Student: The target is a phage ABA sandwich domain-containing protein from Brevibacillus.

Target sequence: MTEQQIIETLATKVMGWEQKNLPNNDAGLPYYAEYWVNDEGLKIKPVNFWNPFHSLTDAFQVVDKLLGHFYLFELMSNEDGWIATFKLVDGNFIYPKEWEGAGETREQAICNAAMKVVALKKEDSNVKF

Starting nanobody, numbered sequentially along the chain: DVQLVESGGGLVHPGGSLRLSCAASGRPLSKYNVGWFRQAPGKDREFVAAIRWFLDVTYYADSVQGRFTISRDNDKNSVYLQMNSLKPEDTAVYYCAASRSSYRLSSEDSYDYWGRGTQVTVSS

Modelled complex:
């Protein structure tokens, strides 16, 4: 899985964002650019400005989103880099689910762990209402 | 308000299978966490399984792990409980329940909306 595929998966599956081509508000000639947009239609930022694999700030947006859904988060170092762990715990649940990712950097460990939370499987792009 | 109706219960021999359905009306289940609970005669209602709306993460009581599977079908606004390798101790009334809160989904107190239940009887 490429770095770009990881970024797109975390943006869509964890953050709940959609990629849209929208007008750029910069001064000068109007440009259309690709933006991440949330489920309320709010422009978040240009697609190329969000990178949890190389930005710790962006990686912690992923962490904070999962924490808001009652995942617990651990991050520790070892001689080879970093290990991030997400746990999903319910007070009456005896065997909590855990997902662990490793990386040379904290953000890479976080992204790798979050990708295990999402689990690589085919998406149903034809969801009906 | 969401209204929940369970179906698919019945009499089955040990080792058999049933699929329970929890059909919702009034509101889409796509933003609801759904749980299955059961109550055998003379016993407290107990947790069986739950599915979170966020990332469809599933939970199972230890007594049903590996035998029961919870799933969601948004097209039919329904949640299912596939019950395999049924045992006499699985005999109970099965209830589905829904909550918008993701907190403590194994606790019945976390659920705001409940169905009327469907009887499952596992007998020789």
């Amino acid at each position: 899985m490429t770095e770009q595929q990881i970024i797109e998966t975390l943006a869509t599956k964890v953050m709940g964002w959609e990629q849209k081509n929208l007008p750029n508000n910069d001064a000068g000639l109007p440009y259309y650019a690709e933006y991440w947009v949330n489920d309320e239609g709010l422009k978040i930022k240009p697609v190329n400005f969000w990178n949890p694999f190389h930005s710790l700030t962006d990686a912690f947006q992923v962490v904070d989103k999962l924490l808001g859904h009652f995942y617990l988060f651990e991050l520790m170092s070892n001689e080879d880099g970093w290990i991030a762990t997400f746990k999903l715990v319910d007070g009456n649940f005896i065997y909590p689910k855990e997902w662990e990712g490793a990386g040379e950097t904290r953000e890479q460990a976080i992204c790798n762990a979050a990708m295990k939370v999402v689990a690589l499987k085919k998406e149903d792009s034809n969801v009906k209402f | 308000d969401v209204q929940l109706v369970e179906s698919g219960g019945g009499l089955v021999h040990p080792g058999g299978s049933l699929r329970l359905s929890c059909a919702a009306s009034g509101r889409p289940l796509s933003k609801y966490n759904v749980g299955w609970f059961r109550q055998a005669p003379g016993k407290d209602r107990e947790f069986v399984a739950a599915i979170r709306w966020f990332l469809d993460v599933t939970y199972y009581a230890d007594s049903v792990q590996g035998r029961f599977t919870i799933s969601r079908d948004n097209d039919k606004n329904s949640v299912y409980l596939q019950m395999n390798s049924l045992k006499p101790e699985d005999t109970a009334v099965y209830y589905c329940a829904a909550s918008r809160s993701s907190y403590r989904l194994s606790s019945e107190d976390s659920y705001d909306y409940w169905g009327r239940g469907t009887q499952v009887t596992v007998s020789s």

Tutor: All the structures and binding effects here are computed, and none has been measured.

Student: What does K31G+S102I do to the binder?

Tutor: K31 in CDR1 grazes target D39, and S102 in CDR3 rests against target F70. With both replaced, predicted affinity is much lower. The model finds no reliable pose, and the two mutations' effects can't be separated.

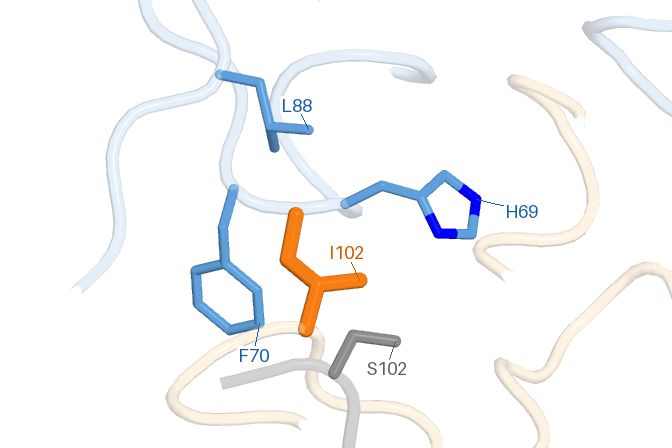
S102I beside target H69, F70 and L88, with the old side chain gray, the new one orange and the target's residues blue. Only one of the repeated predictions is pictured each time, with dashes for its possible hydrogen bonds; some don't hold up in repeat predictions, and the text doesn't count them.

Student: How about L55V+S106N?

Tutor: L55 in CDR2 brushes target K13, L66, Y71 and V117, while S106 in CDR3 hydrogen-bonds to target D90 through backbone and side chain. This variant is far less likely to bind, by the model, and its placement is uncertain. Asparagine may fit poorly against D90, though the shorter valine could also matter.

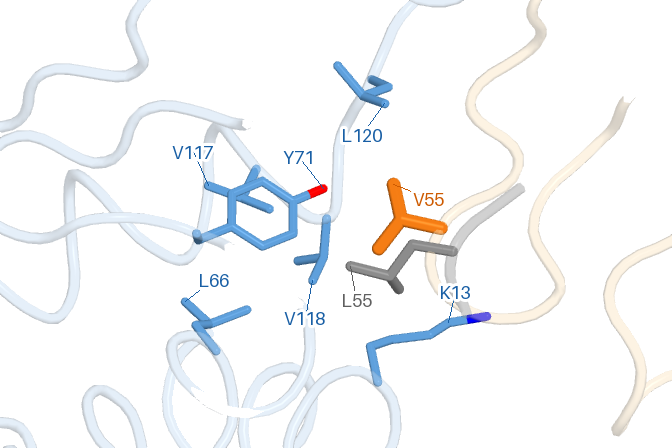
L55V near target K13, L66, Y71 and V117.

Student: And F54I+L55I+R104K+S107N?

Tutor: F54 in CDR2 nestles among target V14, K65, L66, H69 and Y71. L55 makes only light contact, as do R104 with target D90 to N92 and S107 with N92. Predicted affinity drops sharply, and no convincing pose emerges. Losing the well-packed ring is one suspect among four mutations.

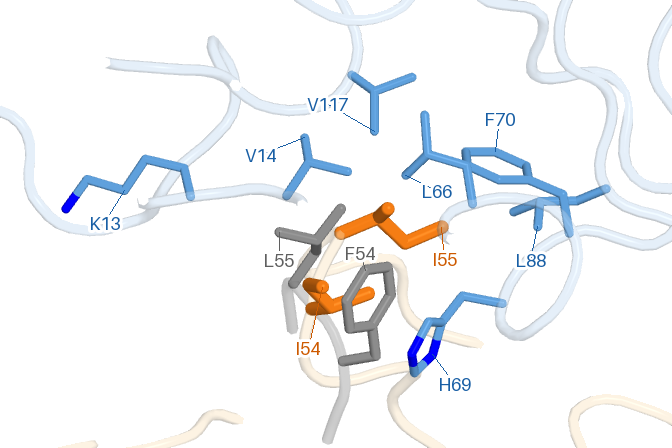
F54I+L55I with target V14, L66, H69 and V117.

Student: What about F54M+S102Y+R104N+S107R?

Tutor: These replace the same ring, the serine against target F70 and the two light contacts around target N92. The model makes binding much less likely and can't settle on a pose. Methionine is hydrophobic but lacks a flat, rigid face, which may contribute.

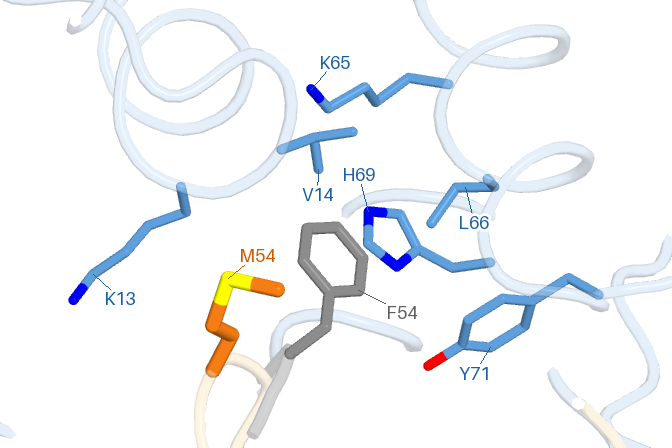
F54M, laid onto the earlier design's pose, among target V14, K65, L66, H69 and Y71.

Student: What happens with R52W alone?

Tutor: R52 in CDR2 hydrogen-bonds to the backbone of target H69 and leans on L88. Predicted affinity falls steeply, with no dependable pose. A bulky, neutral indole probably can't reproduce arginine's reach and hydrogen bonding.

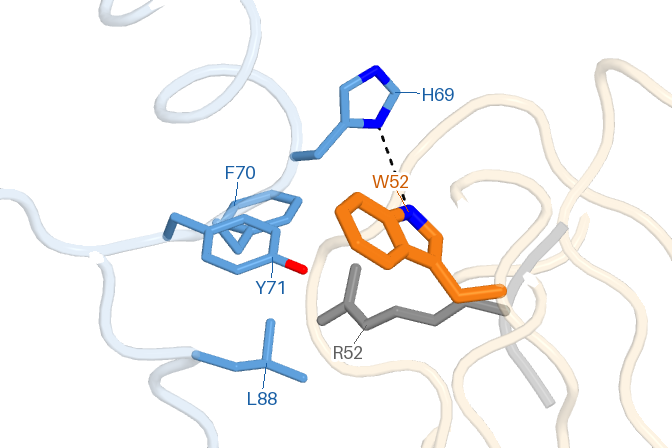
R52W near target H69, F70, Y71 and L88.

Student: And S102Y by itself?

Tutor: Replacing the serine against target F70 leaves predicted affinity about the same. Tyrosine keeps that contact and adds a hydrogen bond to target H69, so there seems to be room for it, but no net benefit. The starting sequence remains the working design.

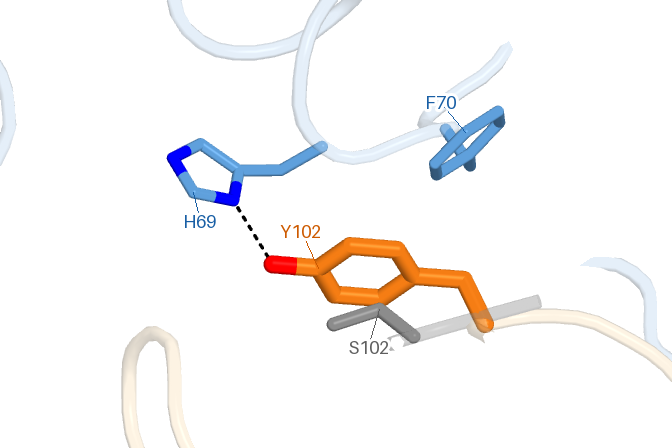
S102Y beside target H69 and F70.

Student: What comes of F54Y+Y59R+S102I+S106T?

Tutor: Besides F54's pocket and S102's contact, this involves Y59 in CDR2, which lies on target F93, and S106's bonds to target D90. Binding becomes far less likely, by the model, with no trustworthy pose. A hydroxyl at 54 might suit the pocket poorly, but nothing isolates it.

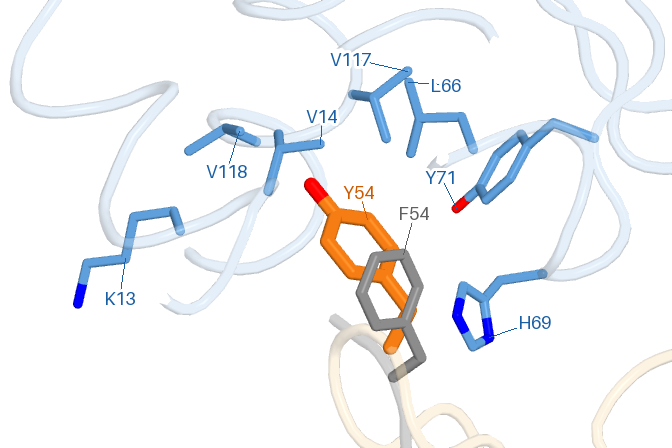
F54Y among target V14, L66, H69 and Y71.

Student: And F54H+Y59F?

Tutor: The old rings sit in the pocket by target L66 and against target F93, respectively. Predicted affinity is lower, and the pose is unresolved. Both replacements are aromatic, so that alone seems insufficient: histidine is smaller and more polar, and phenylalanine lacks tyrosine's hydroxyl.

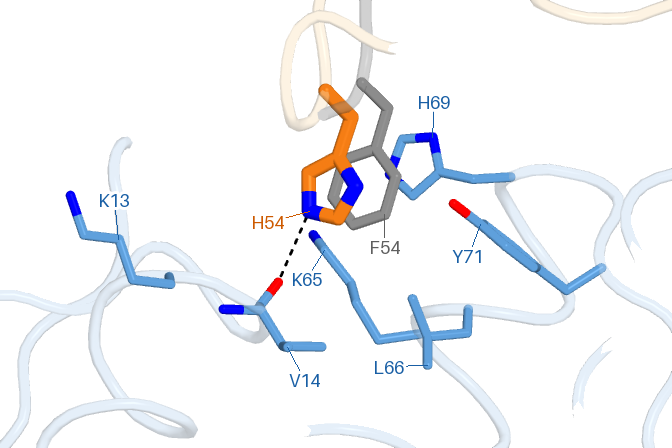
F54H among target V14, K65, L66, H69 and Y71.

Student: What does N33D do?

Tutor: N33 in CDR1 has no lasting contact with the target. Predicted affinity is higher, and this becomes the working design. D33 makes no steady contact either, while binder R52 leaves target L88 and binder S102 leaves target F70. The contacts don't explain the gain.

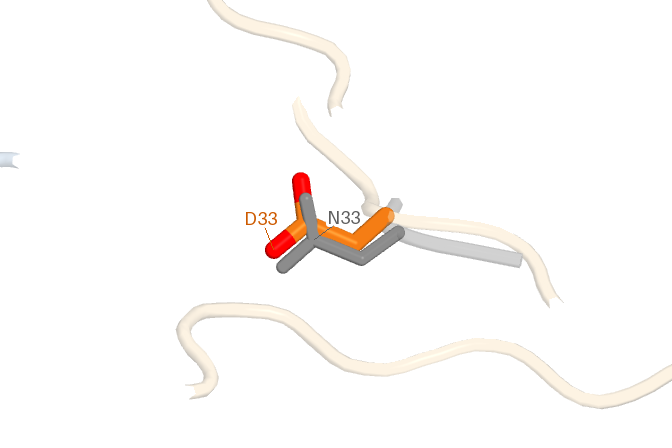
N33D, with no target residue close enough to be drawn.

Student: From there, what about V57P+S101K+Y103F+R104K?

Tutor: V57 in CDR2 touches target L88 and K97. In CDR3, S101 skims target F70, Y103 rests on it, and R104 lies against target D90. The variant is more likely to bind, by the model, so all four carry forward.

P57 keeps only L88, which binder Y59 now also touches. K101 lies along F70 and hydrogen-bonds to the backbone of target G68. F103 covers target F70 and G91, and K104 meets G91 and N92. Lysine's reach and a closer fit to this target loop may help, but no single mutation can be credited.

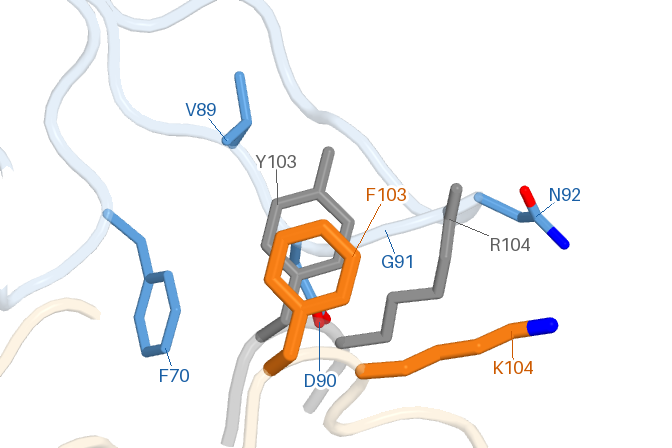
Y103F+R104K along target F70, V89, D90, G91 and N92.

Student: And W53S+S106G?

Tutor: W53 in CDR2 leans on target H69, and S106 now sits against target F93. Predicted affinity rises, and both join the working design. S53 has no steady contact, while the G106 backbone hydrogen-bonds to target N92. Binder P57 gains target Y95, F103 gains V89 and T58 bonds to the D124 backbone, though Y59 leaves L88. Removing bulk may let the loops settle closer, through either mutation or both.

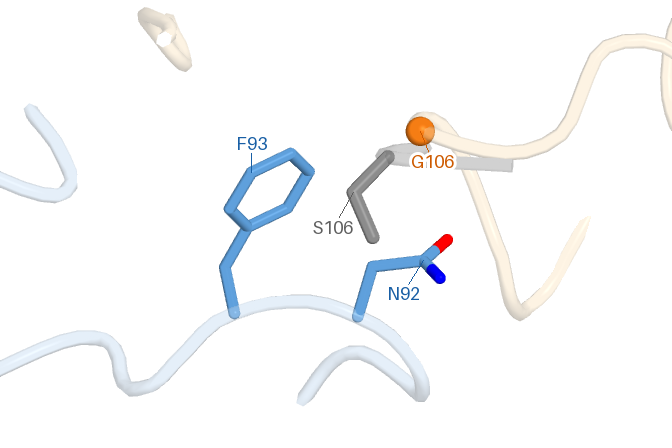
S106G beside target N92 and F93.

Student: What about P57Y+T58K+Y59T+F103N?

Tutor: P57 touches target L88 and Y95, T58 bonds to the backbones of D124 and N126, and Y59 contacts D90, F93, Y95 and N126. F103 spans target F70 and V89 to G91, with a backbone bond to G91. Predicted affinity is far lower.

Y57 touches L88 and K97, K58 loses steady contact, T59 keeps only F93, and N103 only F70. Binder R52 leaves F70, and L105 and G106 lose their bonds to target N92. Trading two broad rings for small polar groups plausibly loosens both loops.

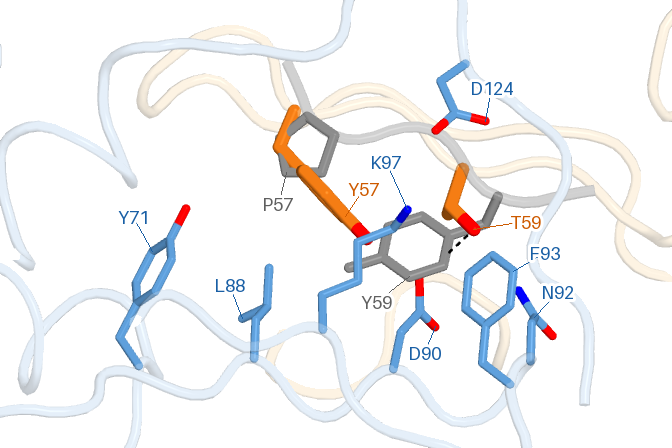
P57Y+Y59T near target L88, D90, F93 and K97.

Student: How does L105V fare?

Tutor: L105 in CDR3 hydrogen-bonds through its backbone to target D90 and N92. With valine, the model finds binding much less likely. V105 merely touches D90, binder P57 and Y59 lose target Y95, and T58 loses its bond to D124. Valine branches next to the backbone, which may distort the loop geometry behind those bonds.

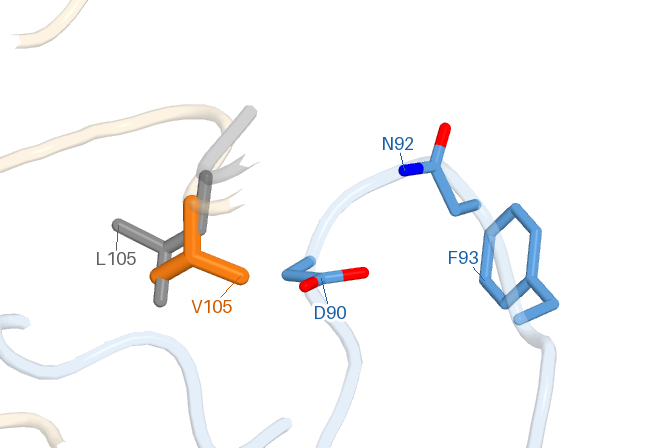
L105V beside target D90, N92 and F93.

Student: And P57V+F103R?

Tutor: P57 lies on target L88 and Y95, and F103 spans F70 and V89 to G91. There is a large fall in predicted affinity. V57 keeps both contacts, but R103 holds nothing steadily. Binder K101 loses target G68 and F70, and K104 loses G91, although Y59 gains a bond to D90. This points toward the lost ring at 103, without isolating it.

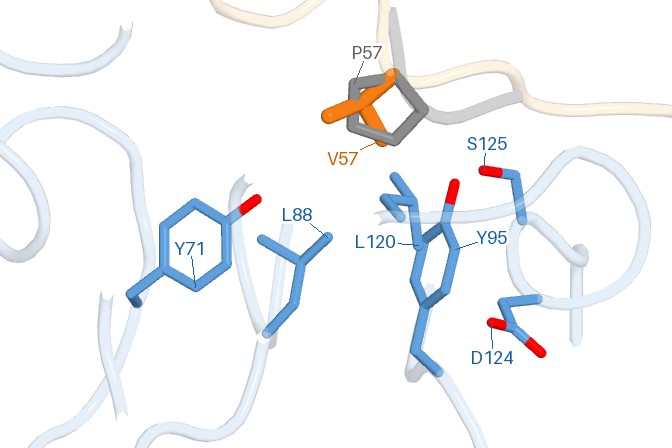
P57V near target Y71, L88 and Y95.

Student: What does Y59T do alone?

Tutor: Y59 reaches target D90, F93, Y95 and N126. Threonine makes binding less likely, by the model, and only grazes D90 and F93. Binder R52 gains a bond to the target V89 backbone, but P57 loses Y95, and the T58 bond to D124 and L105 bond to N92 disappear. The large ring probably braces its neighbours too.

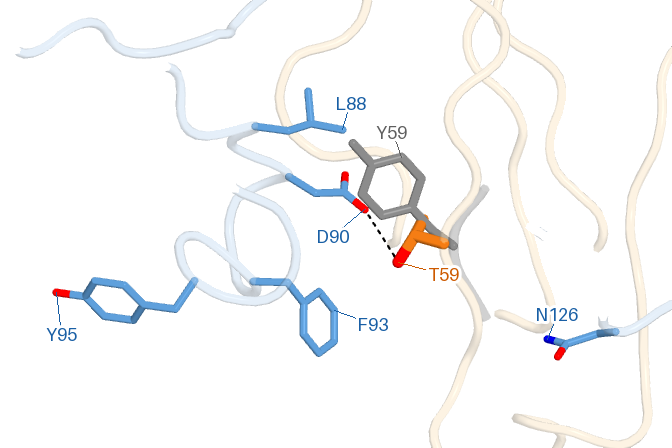
Y59T near target D90, F93, Y95 and N126.

Student: And F54I alone?

Tutor: F54 still sits among target V14, K65, L66, H69 and Y71. Predicted affinity is much lower, and no firm pose remains. Hydrophobicity alone is evidently not enough. The pocket seems to favor phenylalanine's flat, nonpolar shape, consistent with the methionine, tyrosine and histidine variants.

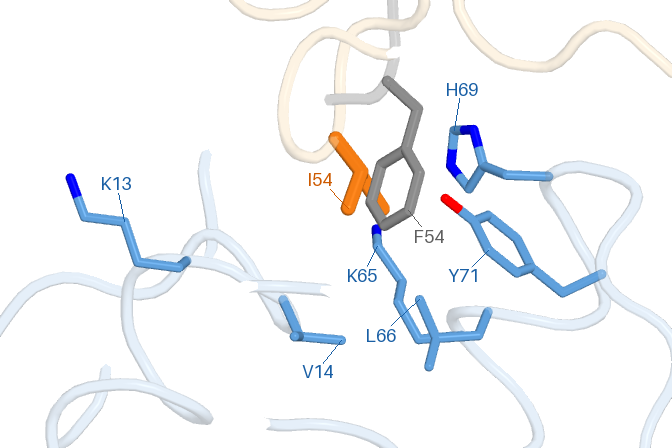
F54I among target V14, K65, L66, H69 and Y71.

Student: What about R100E+L105V?

Tutor: R100 in CDR3 has no steady target contact, while L105 has its backbone bonds to target D90 and N92. By the model, this pair is far less likely to bind. The pose shifts, E100 makes no lasting contact, and V105 bonds only to D90. Binder F47 loses target F93, P57 loses Y95 and T58 loses D124. L105V was harmful by itself, so the charge reversal's role is unclear.

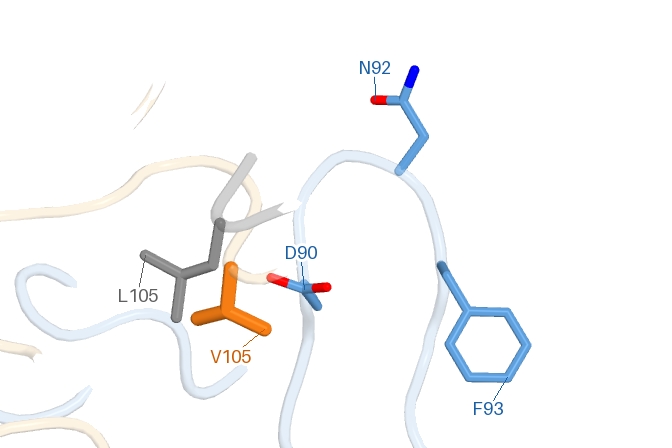
L105V near target D90, N92 and F93.

Student: And L55F+D56Y+Y59F+K101R?

Tutor: L55 now rests on target V118, and D56 in CDR2 brushes K121. Y59 has its broad contact around target F93, and K101 holds G68 and F70. Predicted affinity drops a long way, leaving no credible pose. Two new rings might crowd CDR2, but the cause can't be assigned.

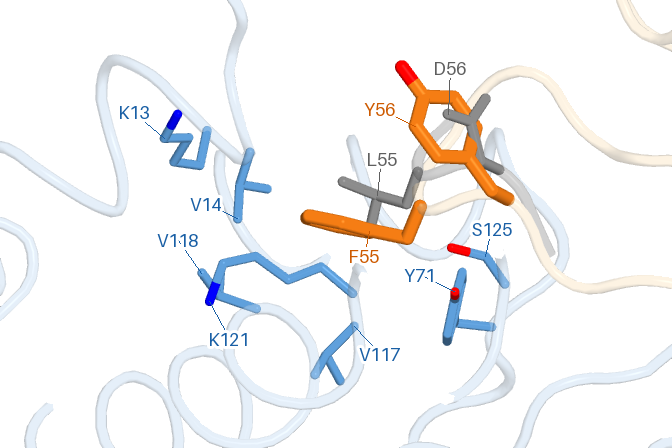
L55F+D56Y near target V117, V118 and K121.

Student: Which design is best overall?

Tutor: The working design with N33D+W53S+V57P+S101K+Y103F+R104K+S106G. Its predicted affinity is far higher than the start's, and the modelled interface is moderately confident.

Final sequence: DVQLVESGGGLVHPGGSLRLSCAASGRPLSKYDVGWFRQAPGKDREFVAAIRSFLDPTYYADSVQGRFTISRDNDKNSVYLQMNSLKPEDTAVYYCAASRKSFKLGSEDSYDYWGRGTQVTVSS

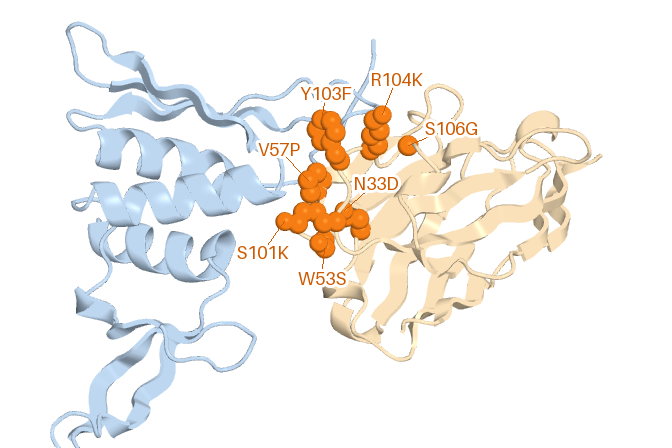
The whole final complex, with the target pale blue, the binder pale orange and side chains that differ from the start as orange spheres.

Student: So what does this target want from a binder?

Tutor: In CDR2, the predictions favor phenylalanine at 54, against target V14, K65, L66, H69 and Y71, and tyrosine at 59, across F93 and Y95. They favor arginine at 52, which ends up on target F70 and in a salt bridge with D90. Binder P57 covers target L88 and Y95, while T58 and Y60 hydrogen-bond near the target's C-terminus.

In CDR3, they favor a backbone that can hydrogen-bond along target D90 to N92, with leucine at 105. The best design also has a long lysine at 101, a nonpolar ring at 103, small residues at 53 and 106, and aspartate at 33, though only the last of these was tested alone.

They argue against tryptophan at 52, isoleucine at 54, threonine at 59 and valine at 105. With less certainty, they also disfavor other replacements of F54 and polar or charged side chains at 103.